The target is an XRE family transcriptional regulator from Rhizobiaceae, possibly a single domain of the full protein. The site is a patch of helices and connecting loops where charged side chains surround a few leucines. The binder is a nanobody. All structures and binding outcomes here are computed, and none is measured.

Target sequence: MATSKRKKADTDLGTMILRNIAATMERERERRGLNKKELAHLCEMTSPYYLRILDGSANPSLQVITRISTNLKIPLQELMMGQKSGNP

Starting nanobody: QVQLVESGGGLVRPGGSLRLSCAASGSIVSFLYMGWYRQAPGKQRELVARILSSGLITYADSVKGRFTISRDNAKNAVYLQMNSLKPEDTAVYYCNALPSSYRGTNYWGQGTQVTVSS

Modelled complex:
């Protein structure tokens, strides 16, 4: 499972988007000075679910992704694609 | 511009109580959280209590059961009821708030001194 997934998934767009979501949430959590429990609560999710987003084992629905964007006021493009240089 | 103004500090004997108040003045803004930090001489500023827009409250372990944070959304104000005060609670207490906006940065008050001593 992991070996075959590793060979194909290194460039998988879905995997890259999930990694960007996790990285963006952690960057904003740290910038805002929040612990993980607080960030999860703001996003209406449990701490264990947030940890699964961070380790790549969660597959959040479009509804969850848009809720993260709305509740944390992170532009959806930045959440899914990562921060662009000089992004206003 | 938003300015945070603290009040309610002072000198109190061990076992006493104080109530700190902090009001945001200026433009009305939505805050993701409001809270209190404190800094004792020679120490780093530390979180005391924080209340999120979602309603979640976080306390430092050292103040749990003795301090209570509350907020008044209509006044954009946050309060810290400090009971059973100990000498180790002596510090400058700073009001802190983070706007809900994406690029918002923390606002800090100027601080109010709390001294617990005989």

Residues are numbered sequentially along each chain, not by an antibody scheme. At the start, the binder's CDR1 lies against target R32, L34 and L42, CDR2 surrounds E38 and H41, and CDR3 reaches R31, K73 and E78. Each round mutates the baseline, the best binder so far.

## Round 1: G104P

Might G104P, in CDR3, be expected to weaken binding?

Result: No, it should bind better. Proline keeps the glycine's backbone hydrogen bond to target R31 and adds contact with target R32, although nearby binder residues lose touch with K73 and I74. The ring may help by filling space and stiffening the loop. This variant becomes the baseline.

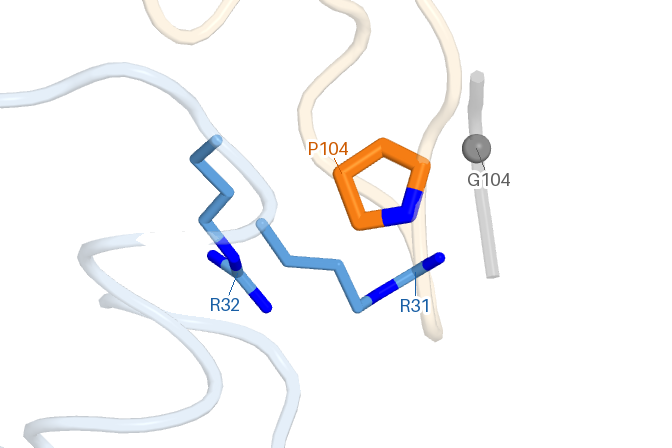
G104P beside target R31 and R32, with the old side chain gray, the new one orange and target residues blue. In every panel, a dashed line is a polar contact in that particular model; the text counts only contacts that most of the models share.

## Round 2: S54R and S100D

Do S54R in CDR2 and S100D in CDR3 favour or disfavour predicted binding?

Result: They favour it. Binder S54 hydrogen-bonded to target H41. Arginine bonds to H41 through the backbone and reaches target E44 for a salt bridge, while binder L56 gains a backbone bond to H41. Binder D100 forms a salt bridge with target K73, which serine only grazed. Charge pairing plausibly helps, but the credit cannot be divided. Both mutations join the baseline.

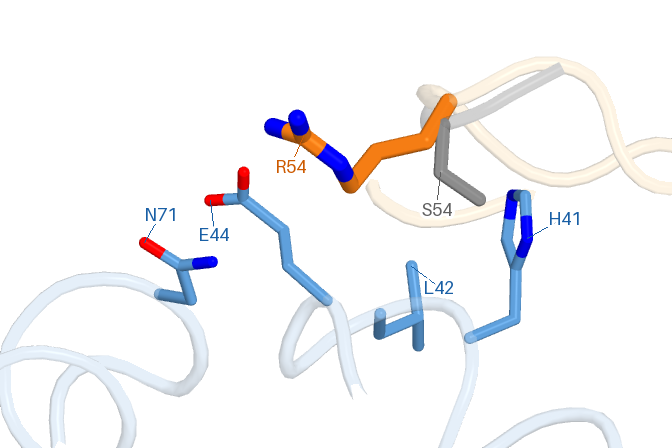
S54R with target H41, L42, E44 and N71.

## Round 3: Y33W and S101E

Hypothetically, would Y33W in CDR1 with S101E in CDR3 make binding worse or better?

Result: Much worse, by prediction. Binder Y33 hydrogen-bonds to the backbone of target R32 and rests against L34. Tryptophan lacks the hydroxyl and hardly meets either. Binder position 101 stays peripheral. The lost tyrosine contacts are the likelier cause, though neither mutation is isolated.

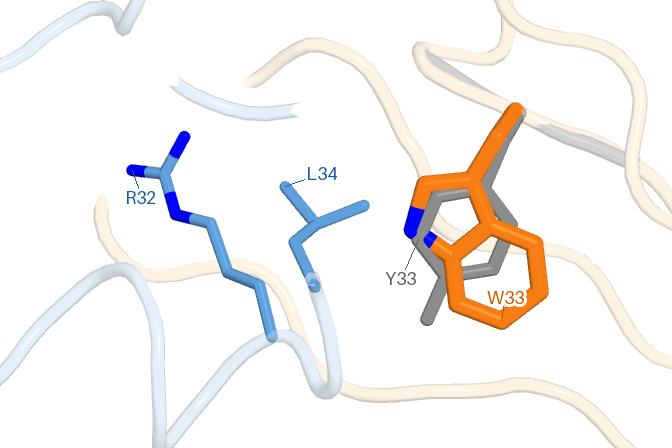
Y33W with target R32 and L34.

## Round 4: L52I

What is the expected outcome of L52I in CDR2?

Result: Probably diminished binding. Isoleucine keeps leucine's contacts with target E38 and L42 and adds H41, but binder R54 loses L42. Branching nearer the backbone may fit less well despite the added contact.

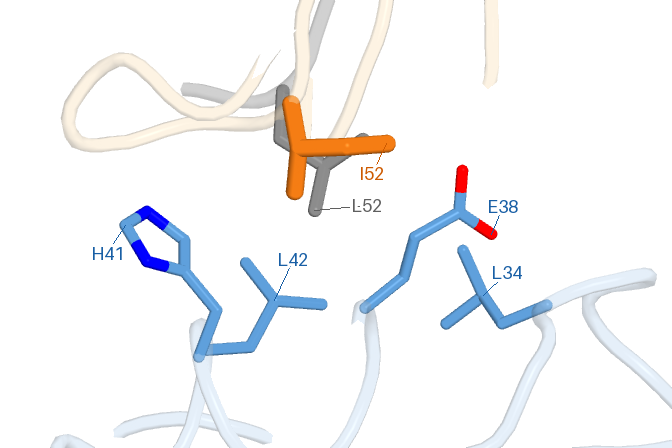
L52I with target L34, E38, H41 and L42.

## Round 5: L56E

How should L56E, in CDR2, rank against the baseline in predicted binding?

Result: Far below it. Binder L56 lies across target K37, E38 and H41. Glutamate touches only H41, and both it and binder R54 lose their backbone bonds there. An acid beside target E38 is probably a poor substitute for a nonpolar cover.

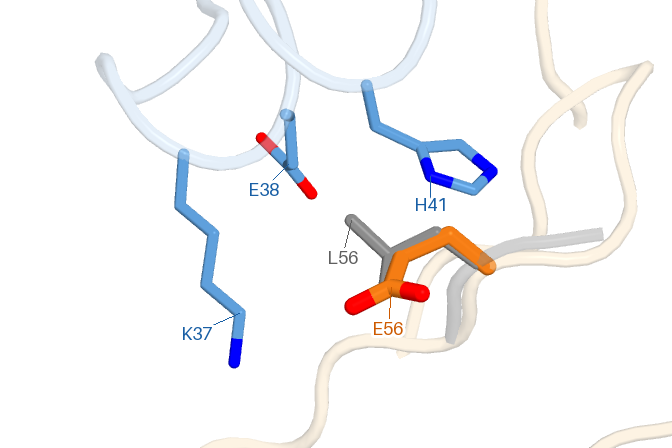
L56E with target K37, E38 and H41.

## Round 6: S101Y

Is the S101Y variant predicted to bind more tightly than the baseline?

Result: No, less tightly. Serine skims target R32, L72 and K73, and tyrosine skims only K73. Binder R103 also loses target Q83. These small shifts do not clearly explain the decline.

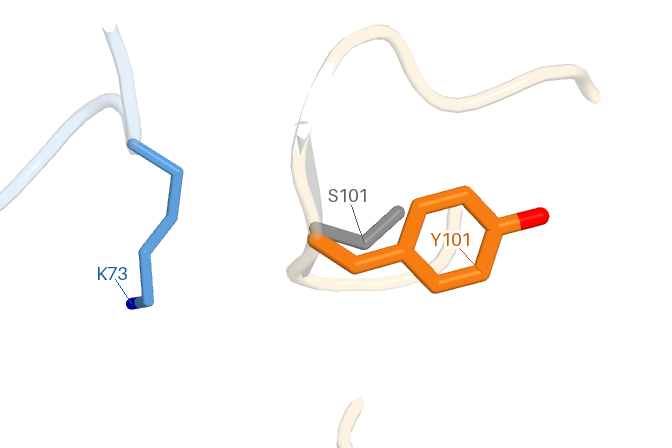
S101Y with target K73.

## Round 7: R54F

Might R54F be expected to bind more poorly?

Result: Yes, poorer binding is expected. Phenylalanine still touches target H41 and L42 but loses the E44 salt bridge and the backbone bond to H41. New CDR3 contacts do not compensate, which suggests that arginine supplies more than bulk.

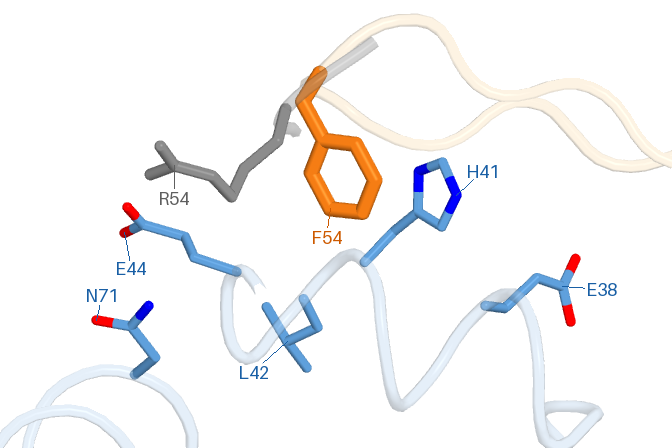
R54F with target E38, H41, L42, E44 and N71.

## Round 8: R54A and D100A

Does the pair R54A and D100A favour predicted binding or disfavour it?

Result: It strongly disfavours it. The salt bridges to target E44 and K73 vanish, and the alanines scarcely reach H41 and K73. This supports the value of the charged pair without separating their shares.

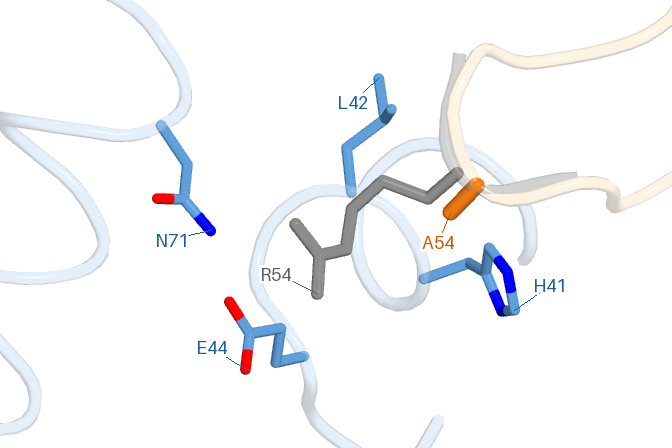
R54A with target H41, L42, E44 and N71.

## Round 9: G55S

Would G55S, in CDR2, make modelled binding worse or better?

Result: Much worse. Both residues only brush target H41, yet neighbouring binder R54 loses its hold on H41 and L42. Glycine probably permits a backbone shape that other residues adopt poorly.

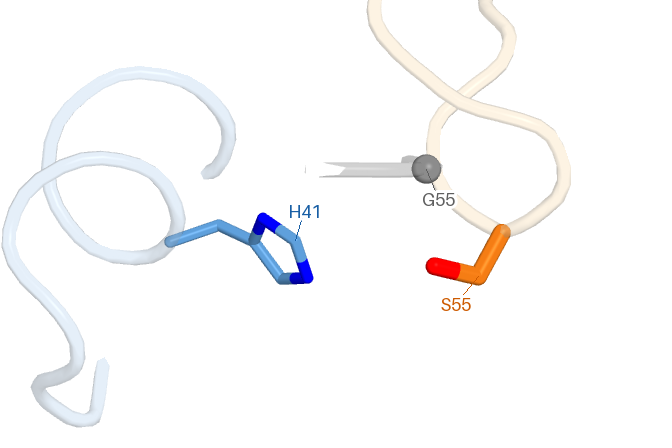
G55S with target H41.

## Round 10: L52I and G55V

What outcome is expected from L52I with G55V?

Result: Probably greatly diminished binding. Binder I52 retains target E38 and L42, and V55 stays marginal, but binder R54 again loses H41 and L42. The echo of G55S points to the missing glycine, though L52I carries its own predicted cost.

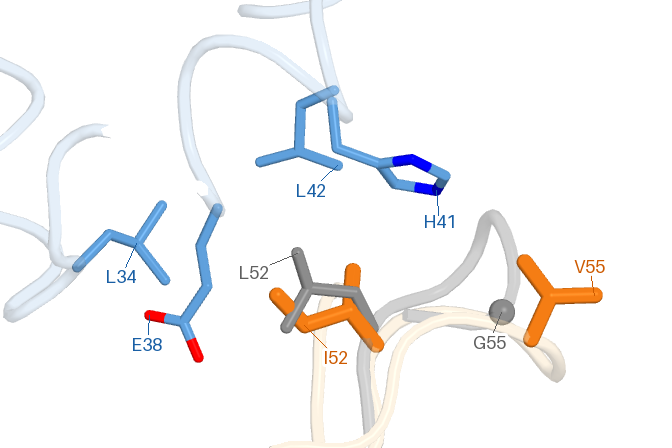
L52I and G55V with target L34, E38, H41 and L42.

## Round 11: L32F

Where should L32F, in CDR1, rank in predicted binding?

Result: About level with the baseline. Binder L32 touches target L42, and phenylalanine extends to R32, L72 and K73, while binder R103 loses target Q83. The ring fits, but broader contact brings no evident gain, so leucine stays.

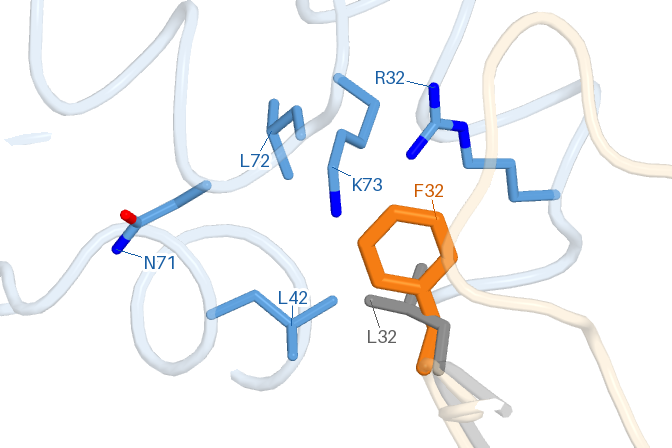
L32F with target R32, L42, N71, L72 and K73.

## Round 12: L56P

Is L56P predicted to bind more tightly than the baseline?

Result: No, far less tightly. Proline still covers target K37, E38 and H41, but both it and binder R54 lose their backbone bonds to H41. Proline has no amide hydrogen and may distort the turn, so nonpolar contact alone seems insufficient.

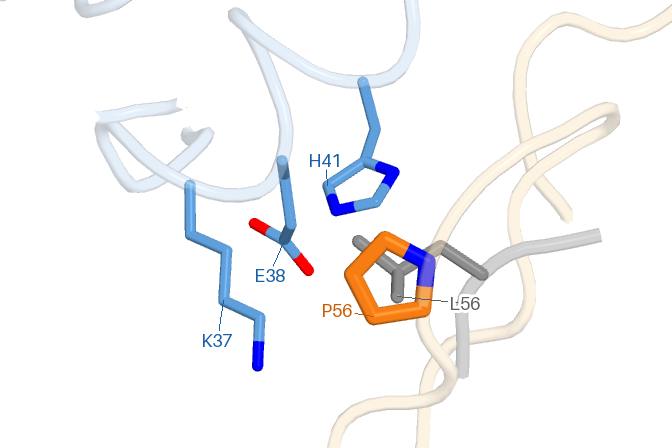
L56P with target K37, E38 and H41.

## Round 13: G55N and R103S

Might G55N with R103S be expected to bind more poorly?

Result: Yes, far more poorly, and no reliable bound arrangement emerges. The CDR2 glycine is gone, as is binder R103, which sat near like-charged target R31 but formed a salt bridge with E78 and touched Q83. Either loss could matter.

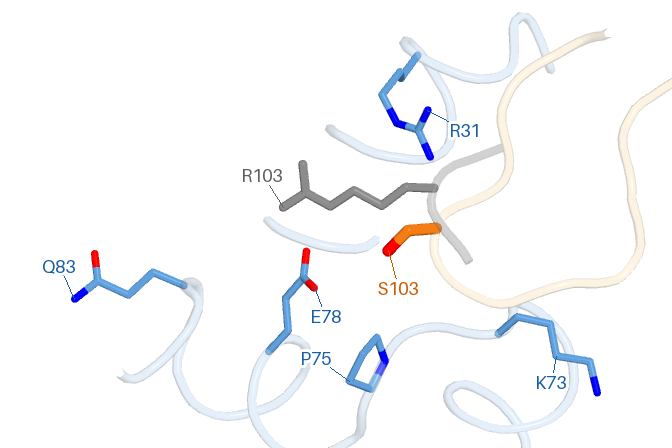
R103S with target R31, K73, P75, E78 and Q83.

## Round 14: L52R

Does L52R favour or disfavour predicted binding?

Result: It strongly disfavours it, leaving the binder's placement uncertain. Although target E38 is close, a long, charged arginine probably cannot fit where leucine nestles against E38 and L42.

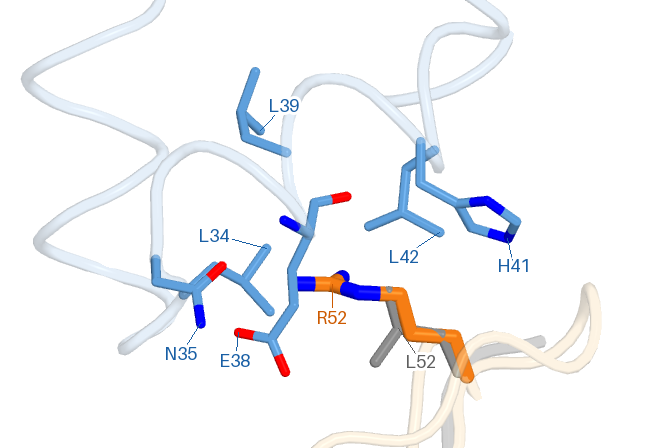
L52R laid onto the earlier design's pose, with target L34, N35, E38, L39, H41 and L42.

## Round 15: Y33W and L52I

Hypothetically, would Y33W with L52I make binding worse or better?

Result: Much worse, by prediction. Binder W33 again lacks the bond to target R32 and the close fit with L34. I52 adds target H41, while binder L56 loses its backbone bond there. The drop exceeds that of L52I alone, implicating the tryptophan.

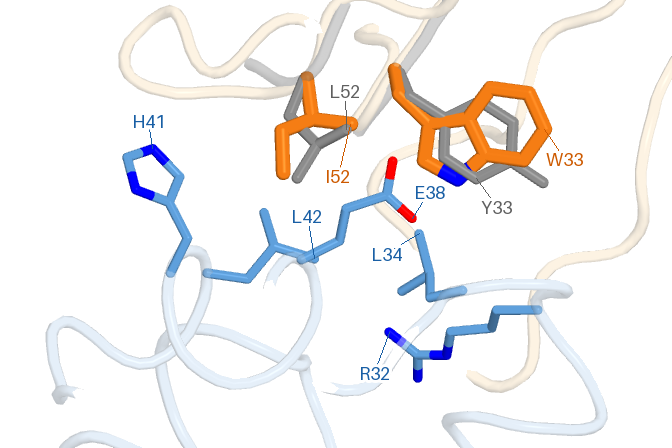
L52I and Y33W with target R32, L34, E38, H41 and L42.

## Round 16: L32V and L56D

What is the expected outcome of L32V with L56D?

Result: Probably much weaker binding. Binder V32 keeps target L42. D56 hydrogen-bonds to target H41 but abandons K37 and E38, and binder R54 loses H41. The resemblance to L56E suggests the acid is at fault, though valine may contribute.

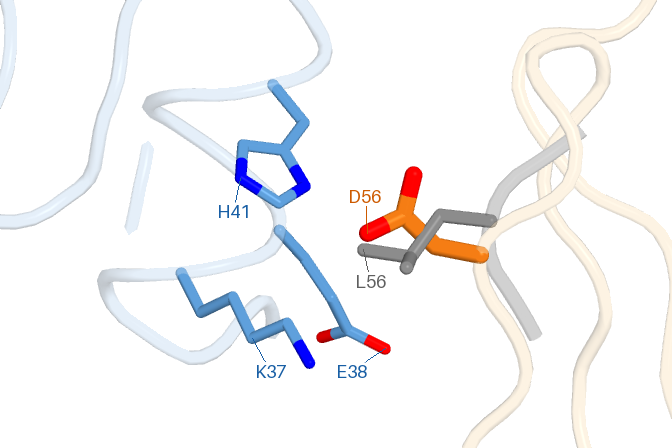
L56D with target K37, E38 and H41.

## Round 17: L56F and Y102G

How should L56F with Y102G rank in predicted binding?

Result: Far below the baseline. Binder F56 loses target K37 and the backbone bond to H41. In CDR3, glycine gives up the tyrosine's contact with target P75 and its hydrogen bond to E78. Both changes may contribute.

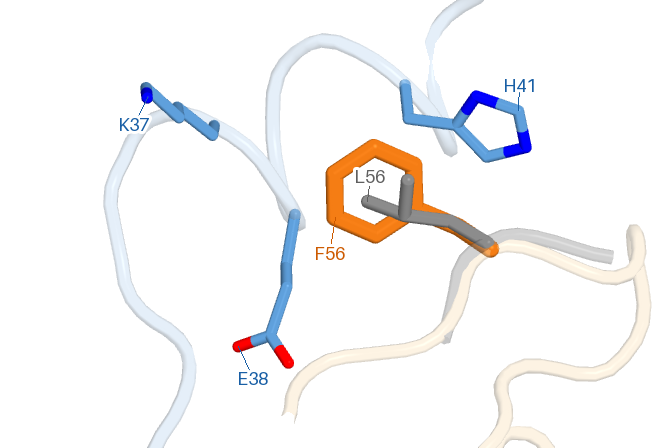
L56F with target K37, E38 and H41.

## Round 18: R50S and R54S

Are R50S and R54S together predicted to tighten binding?

Result: No, they weaken it greatly, and the model finds no dependable placement. Binder R50 paired with target E38 and hydrogen-bonded to the G33 backbone, while R54 paired with E44. Short, neutral serines presumably cannot replace these links.

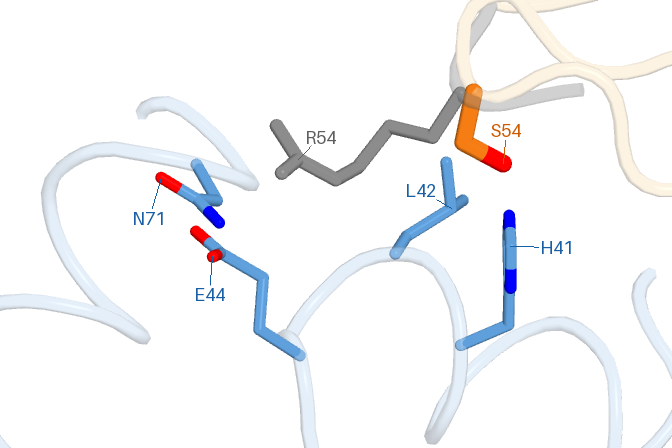
R54S laid onto the earlier design's pose, with target H41, L42, E44 and N71.

## Round 19: R50K and L98D

Might R50K in CDR2 with L98D in CDR3 be expected to bind more poorly?

Result: Yes, far more poorly. Binder K50 preserves the links to target G33 and E38, and D98 trades leucine's nonpolar contact with target R32 for a salt bridge. The contacts do not explain the decline, though the cost of stripping water from aspartate is one possibility.

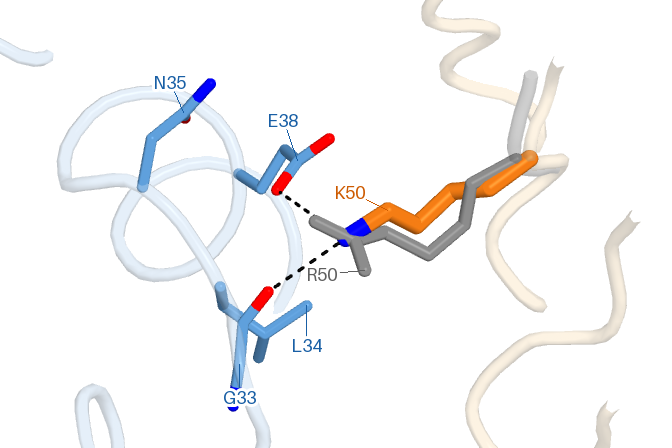
R50K with target G33, L34, N35 and E38.

## What the predictions favour

The best design is the round 2 baseline, carrying S54R, S100D and G104P. It is predicted to bind far better than the start, with a confidently modelled interface.

Final nanobody: QVQLVESGGGLVRPGGSLRLSCAASGSIVSFLYMGWYRQAPGKQRELVARILSRGLITYADSVKGRFTISRDNAKNAVYLQMNSLKPEDTAVYYCNALPDSYRPTNYWGQGTQVTVSS

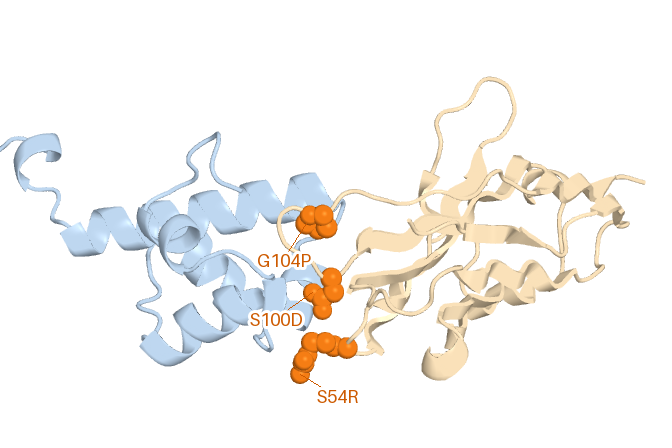
The whole final complex, with the target pale blue, the binder pale orange and side chains that differ from the start as orange spheres.

The predictions favour matched charges: binder R50 and R54 for target E38 and E44, and binder D100 and R103 for target K73 and E78. They favour leucines at binder 52 and 56, against target E38, H41 and L42, with glycine at 55 apparently preserving the turn's backbone bonds to H41.

Elsewhere, they favour proline at binder 104 beside target R32, and leucine or phenylalanine at binder 32. Binder Y33, L98 and Y102, facing target R32, L34, P75 and E78, are worth keeping, although each was replaced only alongside another mutation.

The changes to avoid are a side chain at binder 55, an acid or proline at 56, isoleucine or arginine at 52, tryptophan at 33, tyrosine at 101, and loss of the arginine at 54. In these predictions, an added contact or salt bridge does not by itself ensure better binding.